A binder for this tetratricopeptide repeat protein from Bradyrhizobium faces a mixed chemical problem. The site's helices and loops present aromatic and aliphatic side chains among charged ones, so nonpolar surface must be covered without stripping polar groups of water and leaving them unpaired.

The target sequence is: MAHTGGEAGYVEAQYMLGLLHLDQKSGVGNAQAASSWMTKAARAGHAAAQFQLAVMYCTGYGVRLDLAEGVNWYEAAAEQGHTVAQYNLAVMLGRGQGREADVTKATEWFQRAAERGVAEAQVALGDALMSGRGTARDRDAAINSYQYAARQRNEGAVRRLQSIGATREETFTLET

The starting minibinder, 78 residues long, is: MSSSDDEDDEILLMLEIYPMRFTVVRNPEGEVRIRGRNLEDDLDASDEEQEREKDEFFEEHPSIKEMLDRFVEEVRKQ

Structure prediction before any mutation:
Amino acid sequence: MAHTGGEAGYVEAQYMLGLLHLDQKSGVGNAQAASSWMTKAARAGHAAAQFQLAVMYCTGYGVRLDLAEGVNWYEAAAEQGHTVAQYNLAVMLGRGQGREADVTKATEWFQRAAERGVAEAQVALGDALMSGRGTARDRDAAINSYQYAARQRNEGAVRRLQSIGATREETFTLET
Amino acid sequence: MSSSDDEDDEILLMLEIYPMRFTVVRNPEGEVRIRGRNLEDDLDASDEEQEREKDEFFEEHPSIKEMLDRFVEEVRKQ
């Protein structure tokens, strides 16, 4: 049958059907339906579906547990700019889950997620810059990264900045 | 109390289903738990309030809870 509407709308409907099956109260009988719809949308390039399918592979929900598939689907979503996928991919690469460990790549993905405002990635990037893990050591850049996370009230960032401030003056102060 | 040691927690997985963001975390002692935050809440929302919202979300969406529980089980097998 020839296409008469937008292909993006069709793929979005597949993703929404996948979400619907994840959203049902009973849950148990819907795992395969959720993964089936998510897989169709993910194969068509839908970034949020790729992210969700990756989570399903990493949890064994609706599909067999398979961290290699999980990391591959996170990467597909991350390449499209899906920020939570970028974060989860960075975590997996840093720890060698589903793929050989690569701390340089992990830090690069943390940086991309941090640029998109993920507070947890801003902290992780700050930590990497402080220690030189996967990147050149840069204390000033680390402080800047922590400050972005602290503006979002991330408590780990606040405590890191306070710790740094205990050894010298800092220009950033948080209320709580 | 040691409940304020969250800055040392290792985040193992983040799942966002708007408006909720969940993280599976492991503390330095190896304990694994699920944290949740409603992204529409004021930044001042108390830990108790966020825990209640997490529990309410899981009651409405048991499939999401099961998915995260399976991950927690797999992590604990390490």

All structures and binding changes here are computed from models of the interface, not measured. Each variant makes swaps in the reference, the best binder so far, which is initially the starting design.

With S63F/M67W in place, predicted binding is weaker than for the reference. In the binder's second helix, F63 trades serine's hydrogen bond to target Y61 for packing against Q24, while W67 reaches further, to target L22 and M56. Salt bridges to target R159 and E120 disappear elsewhere, suggesting that the added bulk shifts the binder.

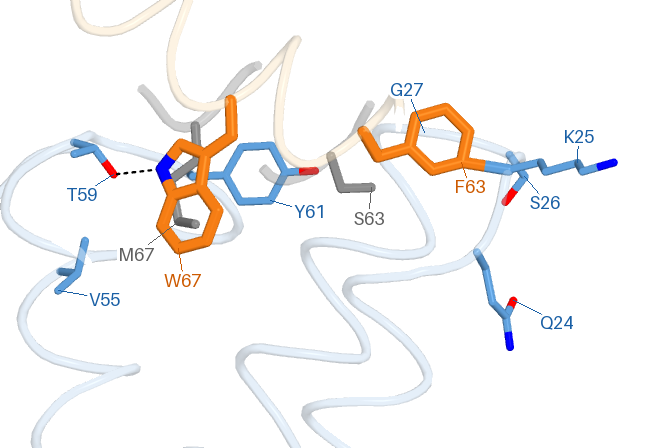
S63F/M67W near target Q24, V55, T59 and Y61, with old side chains gray, new ones orange and target residues blue. Each close-up shows one of several predicted models, with close polar atoms joined by dashes; a bond that most other predictions lack is treated as absent in the text.

Versus the reference, I11L/E66L is predicted to bind worse. L11, in the binder's first strand, still meets target Y87 and E120, and L66, in the second helix, still lies against target Y61. These retained contacts leave the loss unexplained.

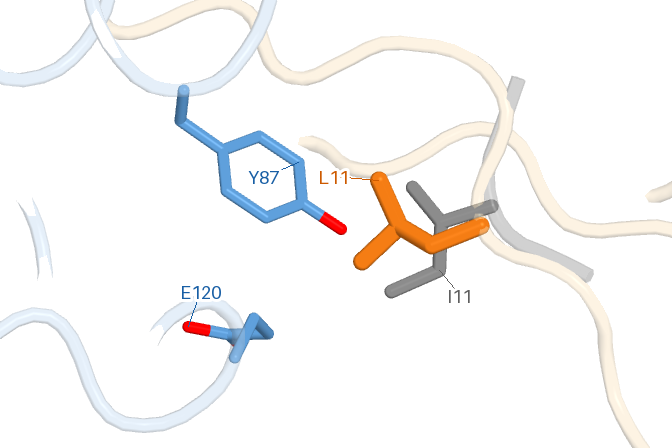
I11L beside target Y87 and E120.

When E7G/E74R is modeled, the complex is stabilized. Glycine at loop position 7 keeps the backbone hydrogen bond to target R160, and binder D8 takes over the salt bridge to target R159. In the second helix, R74 stays against target L65 and adds a hydrogen bond to the backbone of T59. Either swap could supply the gain, and both pass into the new reference.

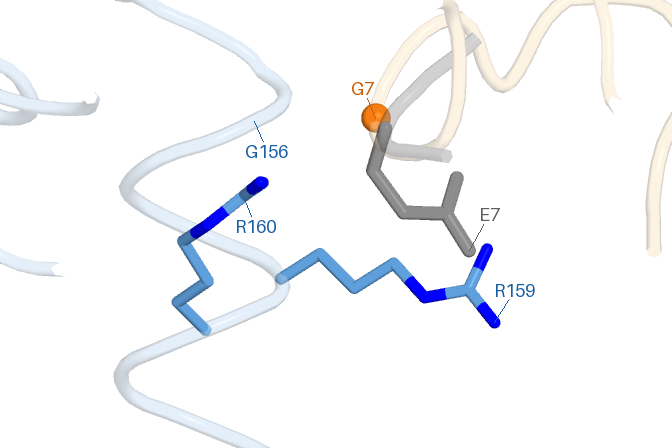
E7G near target G156, R159 and R160.

Should M1Y/I64R be adopted, the target is expected to be held about as tightly, so the reference stands. Binder position 1 makes no lasting contact either way. R64, in the second helix, stays on target L22 and adds a salt bridge to D23 and a hydrogen bond to Q52. Desolvation, or the loss of binder D8's salt bridge, may offset these additions.

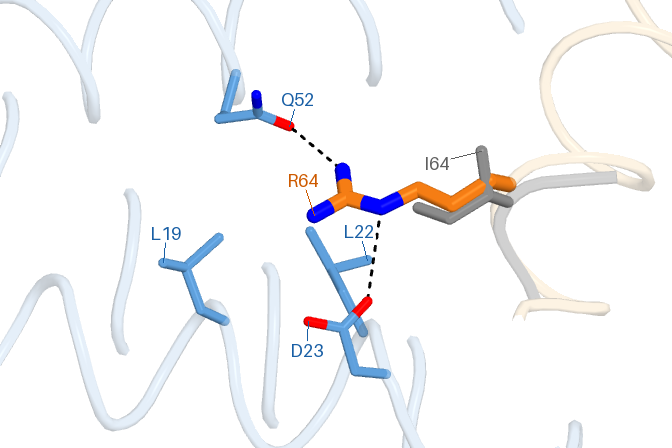
I64R among target L19, L22, D23 and Q52.

G7D/L12D, applied to the reference, yields a looser predicted binder. D12, in the first strand, gains a salt bridge to target R95, but D7 loses the backbone bond to target R160 and approaches E155. Repulsion between the two carboxylates is a plausible cost.

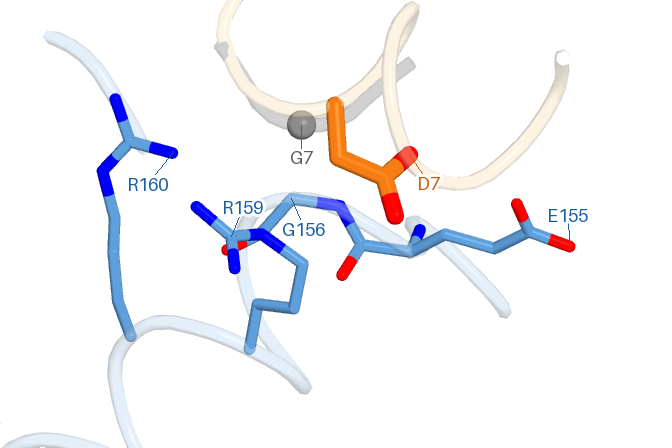
G7D near target E155, G156, R159 and R160.

With D44H/R70I in place, computed binding is about the same. Loop residue H44 replaces a salt bridge to target R153 with a hydrogen bond and packing. In the second helix, I70 gives up arginine's bond to the backbone of target G60 and only grazes Y61, so those contacts appear dispensable here.

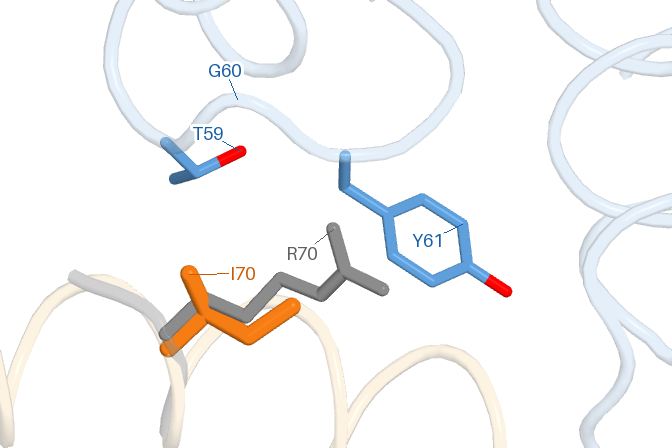
R70I beside target T59, G60 and Y61.

Versus the reference, D6E/S63E binds about equally well in the model. Loop position 6 no longer sits near the like charge of target E155, but E63 loses the hydrogen bond to target Y61 and approaches another acid, D23. One repulsion may simply replace another.

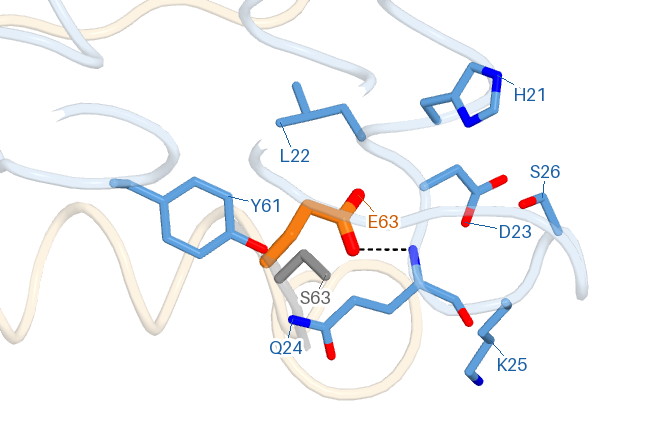
S63E among target L22, D23, Q24 and Y61.

When M14T/R70F is modeled, the complex is greatly destabilized. No reliable binding arrangement emerges, so the new contacts are unknown. In the reference, first-strand M14 lies across target V84, Y87 and E120, with a backbone hydrogen bond to N88. Short, branched threonine probably cannot span that surface, although binder F70 may also contribute.

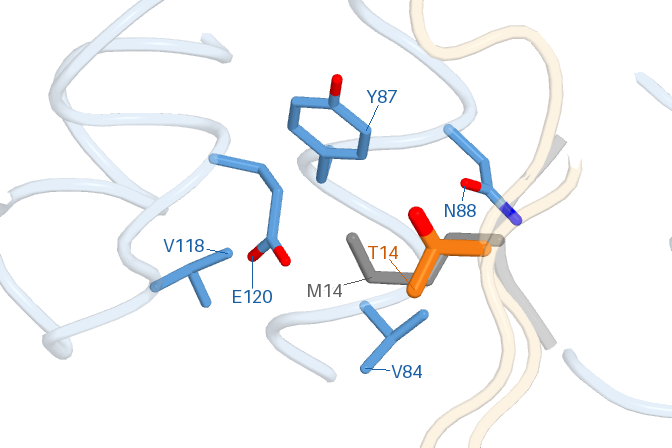
M14T with target V84, Y87, N88 and E120.

Should D44E/R70I be adopted, the predicted hold on the target is essentially unchanged. E44 preserves the salt bridge to target R153, and I70 again only brushes target T59 and Y61. Position 44 seems to accept several polar partners for that arginine.

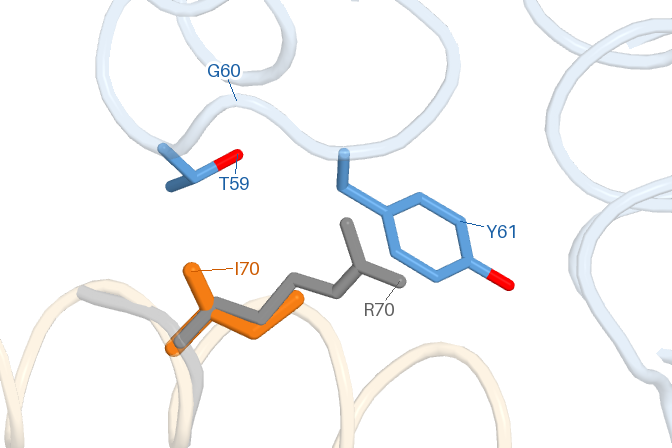
R70I near target T59, G60 and Y61.

E10Y/M14W, applied to the reference, yields a far looser binder in the model. In the first strand, Y10 exchanges a salt bridge to target R95 for a hydrogen bond. W14 keeps methionine's partners and adds target V118, while binder loop contacts with target Q152 and R160 vanish. The lost charge pair, the rigid indole or both could be responsible.

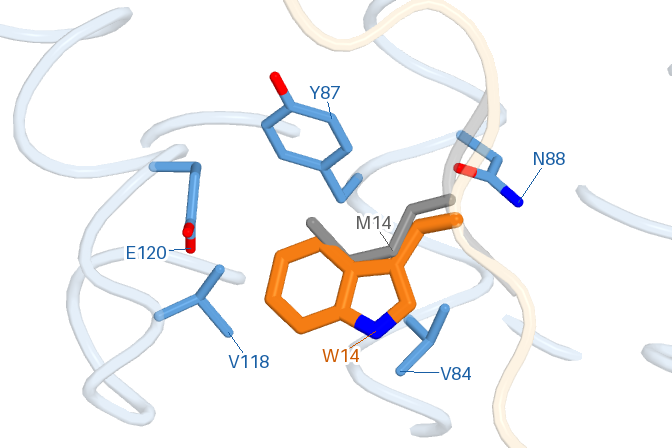
M14W among target V84, Y87, V118 and E120.

With E59A/S63A in place, predicted binding roughly matches the reference. Position 59, in the binder's first helix, has no persistent target partner. A63 rests against target L22 and Y61 without serine's hydrogen bonds, which suggests that those bonds contribute little net stability.

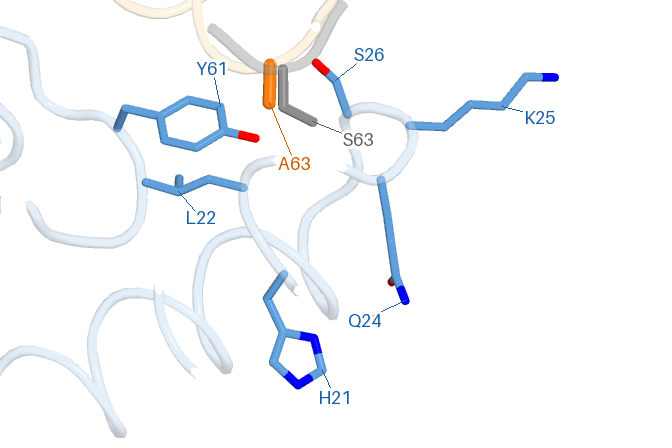
S63A near target L22, Q24, S26 and Y61.

Versus the reference, I11V/M14R is predicted to bind far worse. V11 keeps target Y87 but loses contact with E120 and R95. R14 forms a salt bridge with target E120 as binder R21 loses its own, so the variant may be placing a charge on a largely nonpolar patch for no net gain in pairing.

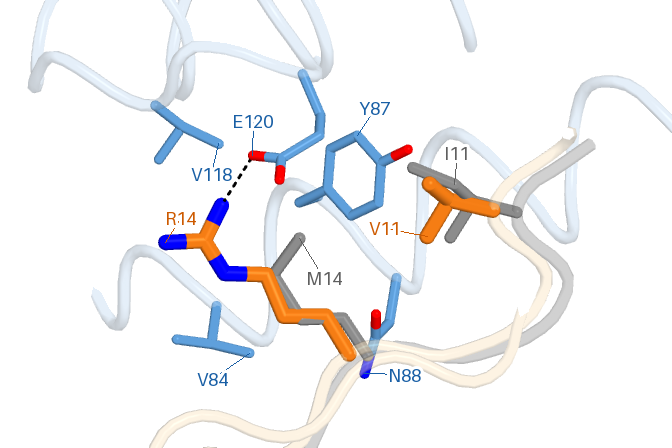
I11V/M14R with target V84, Y87, V118 and E120.

When M1L/L12F is modeled, the complex is essentially unaffected. Binder position 1 still lacks a steady partner. F12 leans on target R95, which leucine scarcely reached, but the extra contact brings no evident benefit.

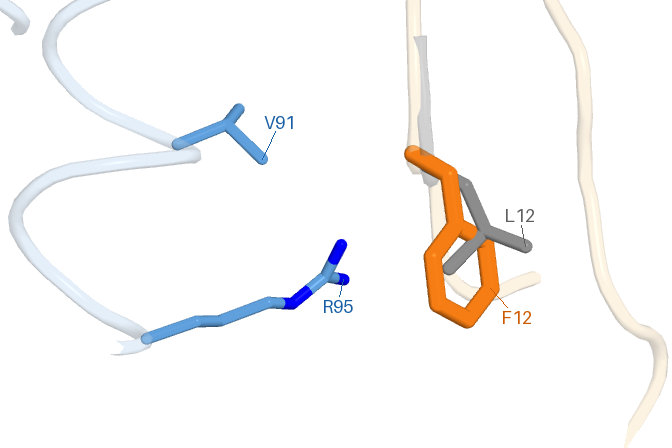
L12F beside target V91 and R95.

Should D8S/L13A be adopted, the target is expected to be held more weakly. Loop residue S8 trades a salt bridge with target R159 for a hydrogen bond to R160, and first-strand A13 loses leucine's glancing contacts with target T59 and Y74. Weaker charge pairing or a gap beside the strand could explain the loss.

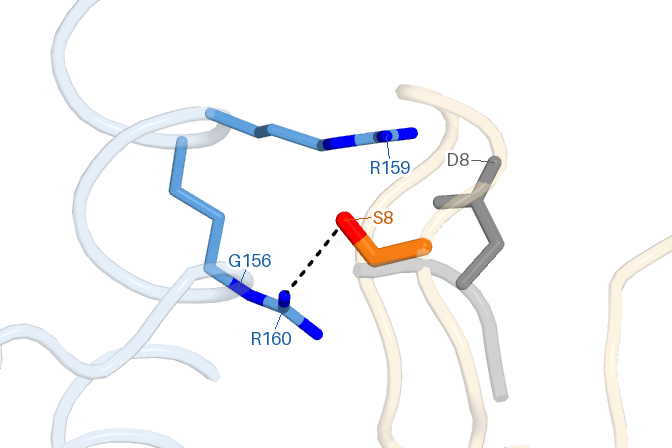
D8S near target G156, R159 and R160.

S63V/R70A, applied to the reference, yields a much looser predicted binder. V63 sits against target L22 and Y61 without hydrogen bonds, and A70 loses target G60 and Y61. Similar losses are tolerated with S63A and R70I, so neither alone explains the size of the drop. Valine's branching, or weakening both helix positions together, may matter.

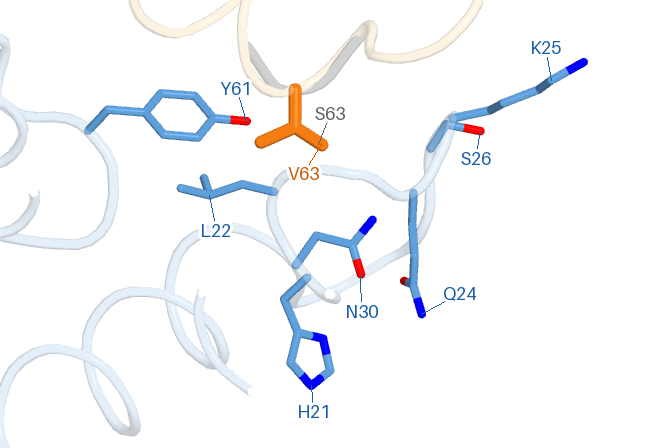
S63V among target L22, Q24, S26 and Y61.

With I11V/E60W in place, computed binding is about the same as for the reference. W60, in the first helix, only skims target D23, as glutamate does, and V11 again retains just target Y87. Tolerance of valine here points to M14R as the likelier cause of the large loss with I11V/M14R.

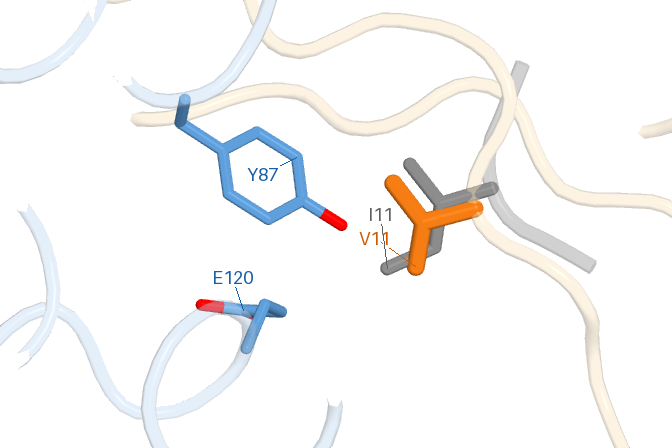
I11V beside target Y87 and E120.

Versus the reference, L15Y/F57Y is predicted to bind better, and both swaps are kept. In the first strand, Y15 preserves leucine's packing against target F51 and V55 while adding packing and a hydrogen bond with Q52. A ring bearing a hydroxyl suits such a boundary between nonpolar and polar surface. Y57, in the first helix, makes no lasting target contact, so Y15 is the likelier contributor, though it is not tested alone.

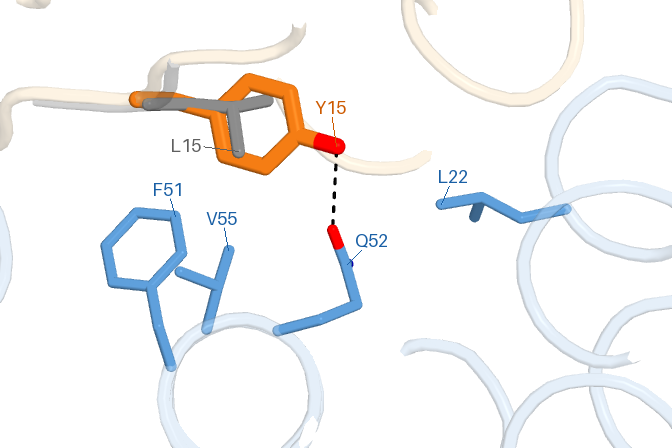
L15Y among target L22, F51, Q52 and V55.

The best design overall carries E7G/L15Y/F57Y/E74R. It is predicted to bind far better than the start, through a confidently modeled interface.

Its sequence is: MSSSDDGDDEILLMYEIYPMRFTVVRNPEGEVRIRGRNLEDDLDASDEEQEREKDEYFEEHPSIKEMLDRFVERVRKQ

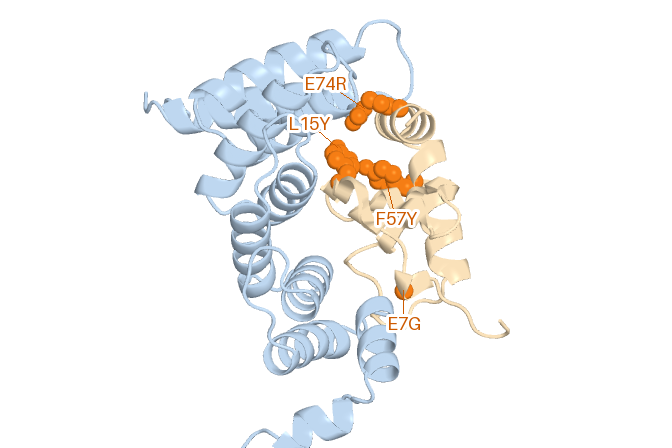
The final complex, with the target pale blue, the binder pale orange and the side chains that differ from the start as orange spheres.

The predictions favor an interface carried by the binder's first strand and second helix. On the strand, they favor flexible, uncharged methionine at 14 against target V84 and Y87, tyrosine at 15 beside target F51 and Q52, and isoleucine or valine at 11, with E10 retained opposite target R95. On the helix, they favor methionine at 67 over target V55 and Y61, and arginine at 74 within reach of the target backbone. In the loops, the favored arrangement is glycine at 7, aspartate at 8 and a polar residue at 44 facing target R153.

With the caution that every swap is tested in a pair, the predictions disfavor short, bulky or charged replacements for M14, aspartate at 7 near target E155, large aromatics at both 63 and 67, and valine at 63 combined with alanine at 70. An added salt bridge or a larger ring does not by itself ensure tighter predicted binding to this target.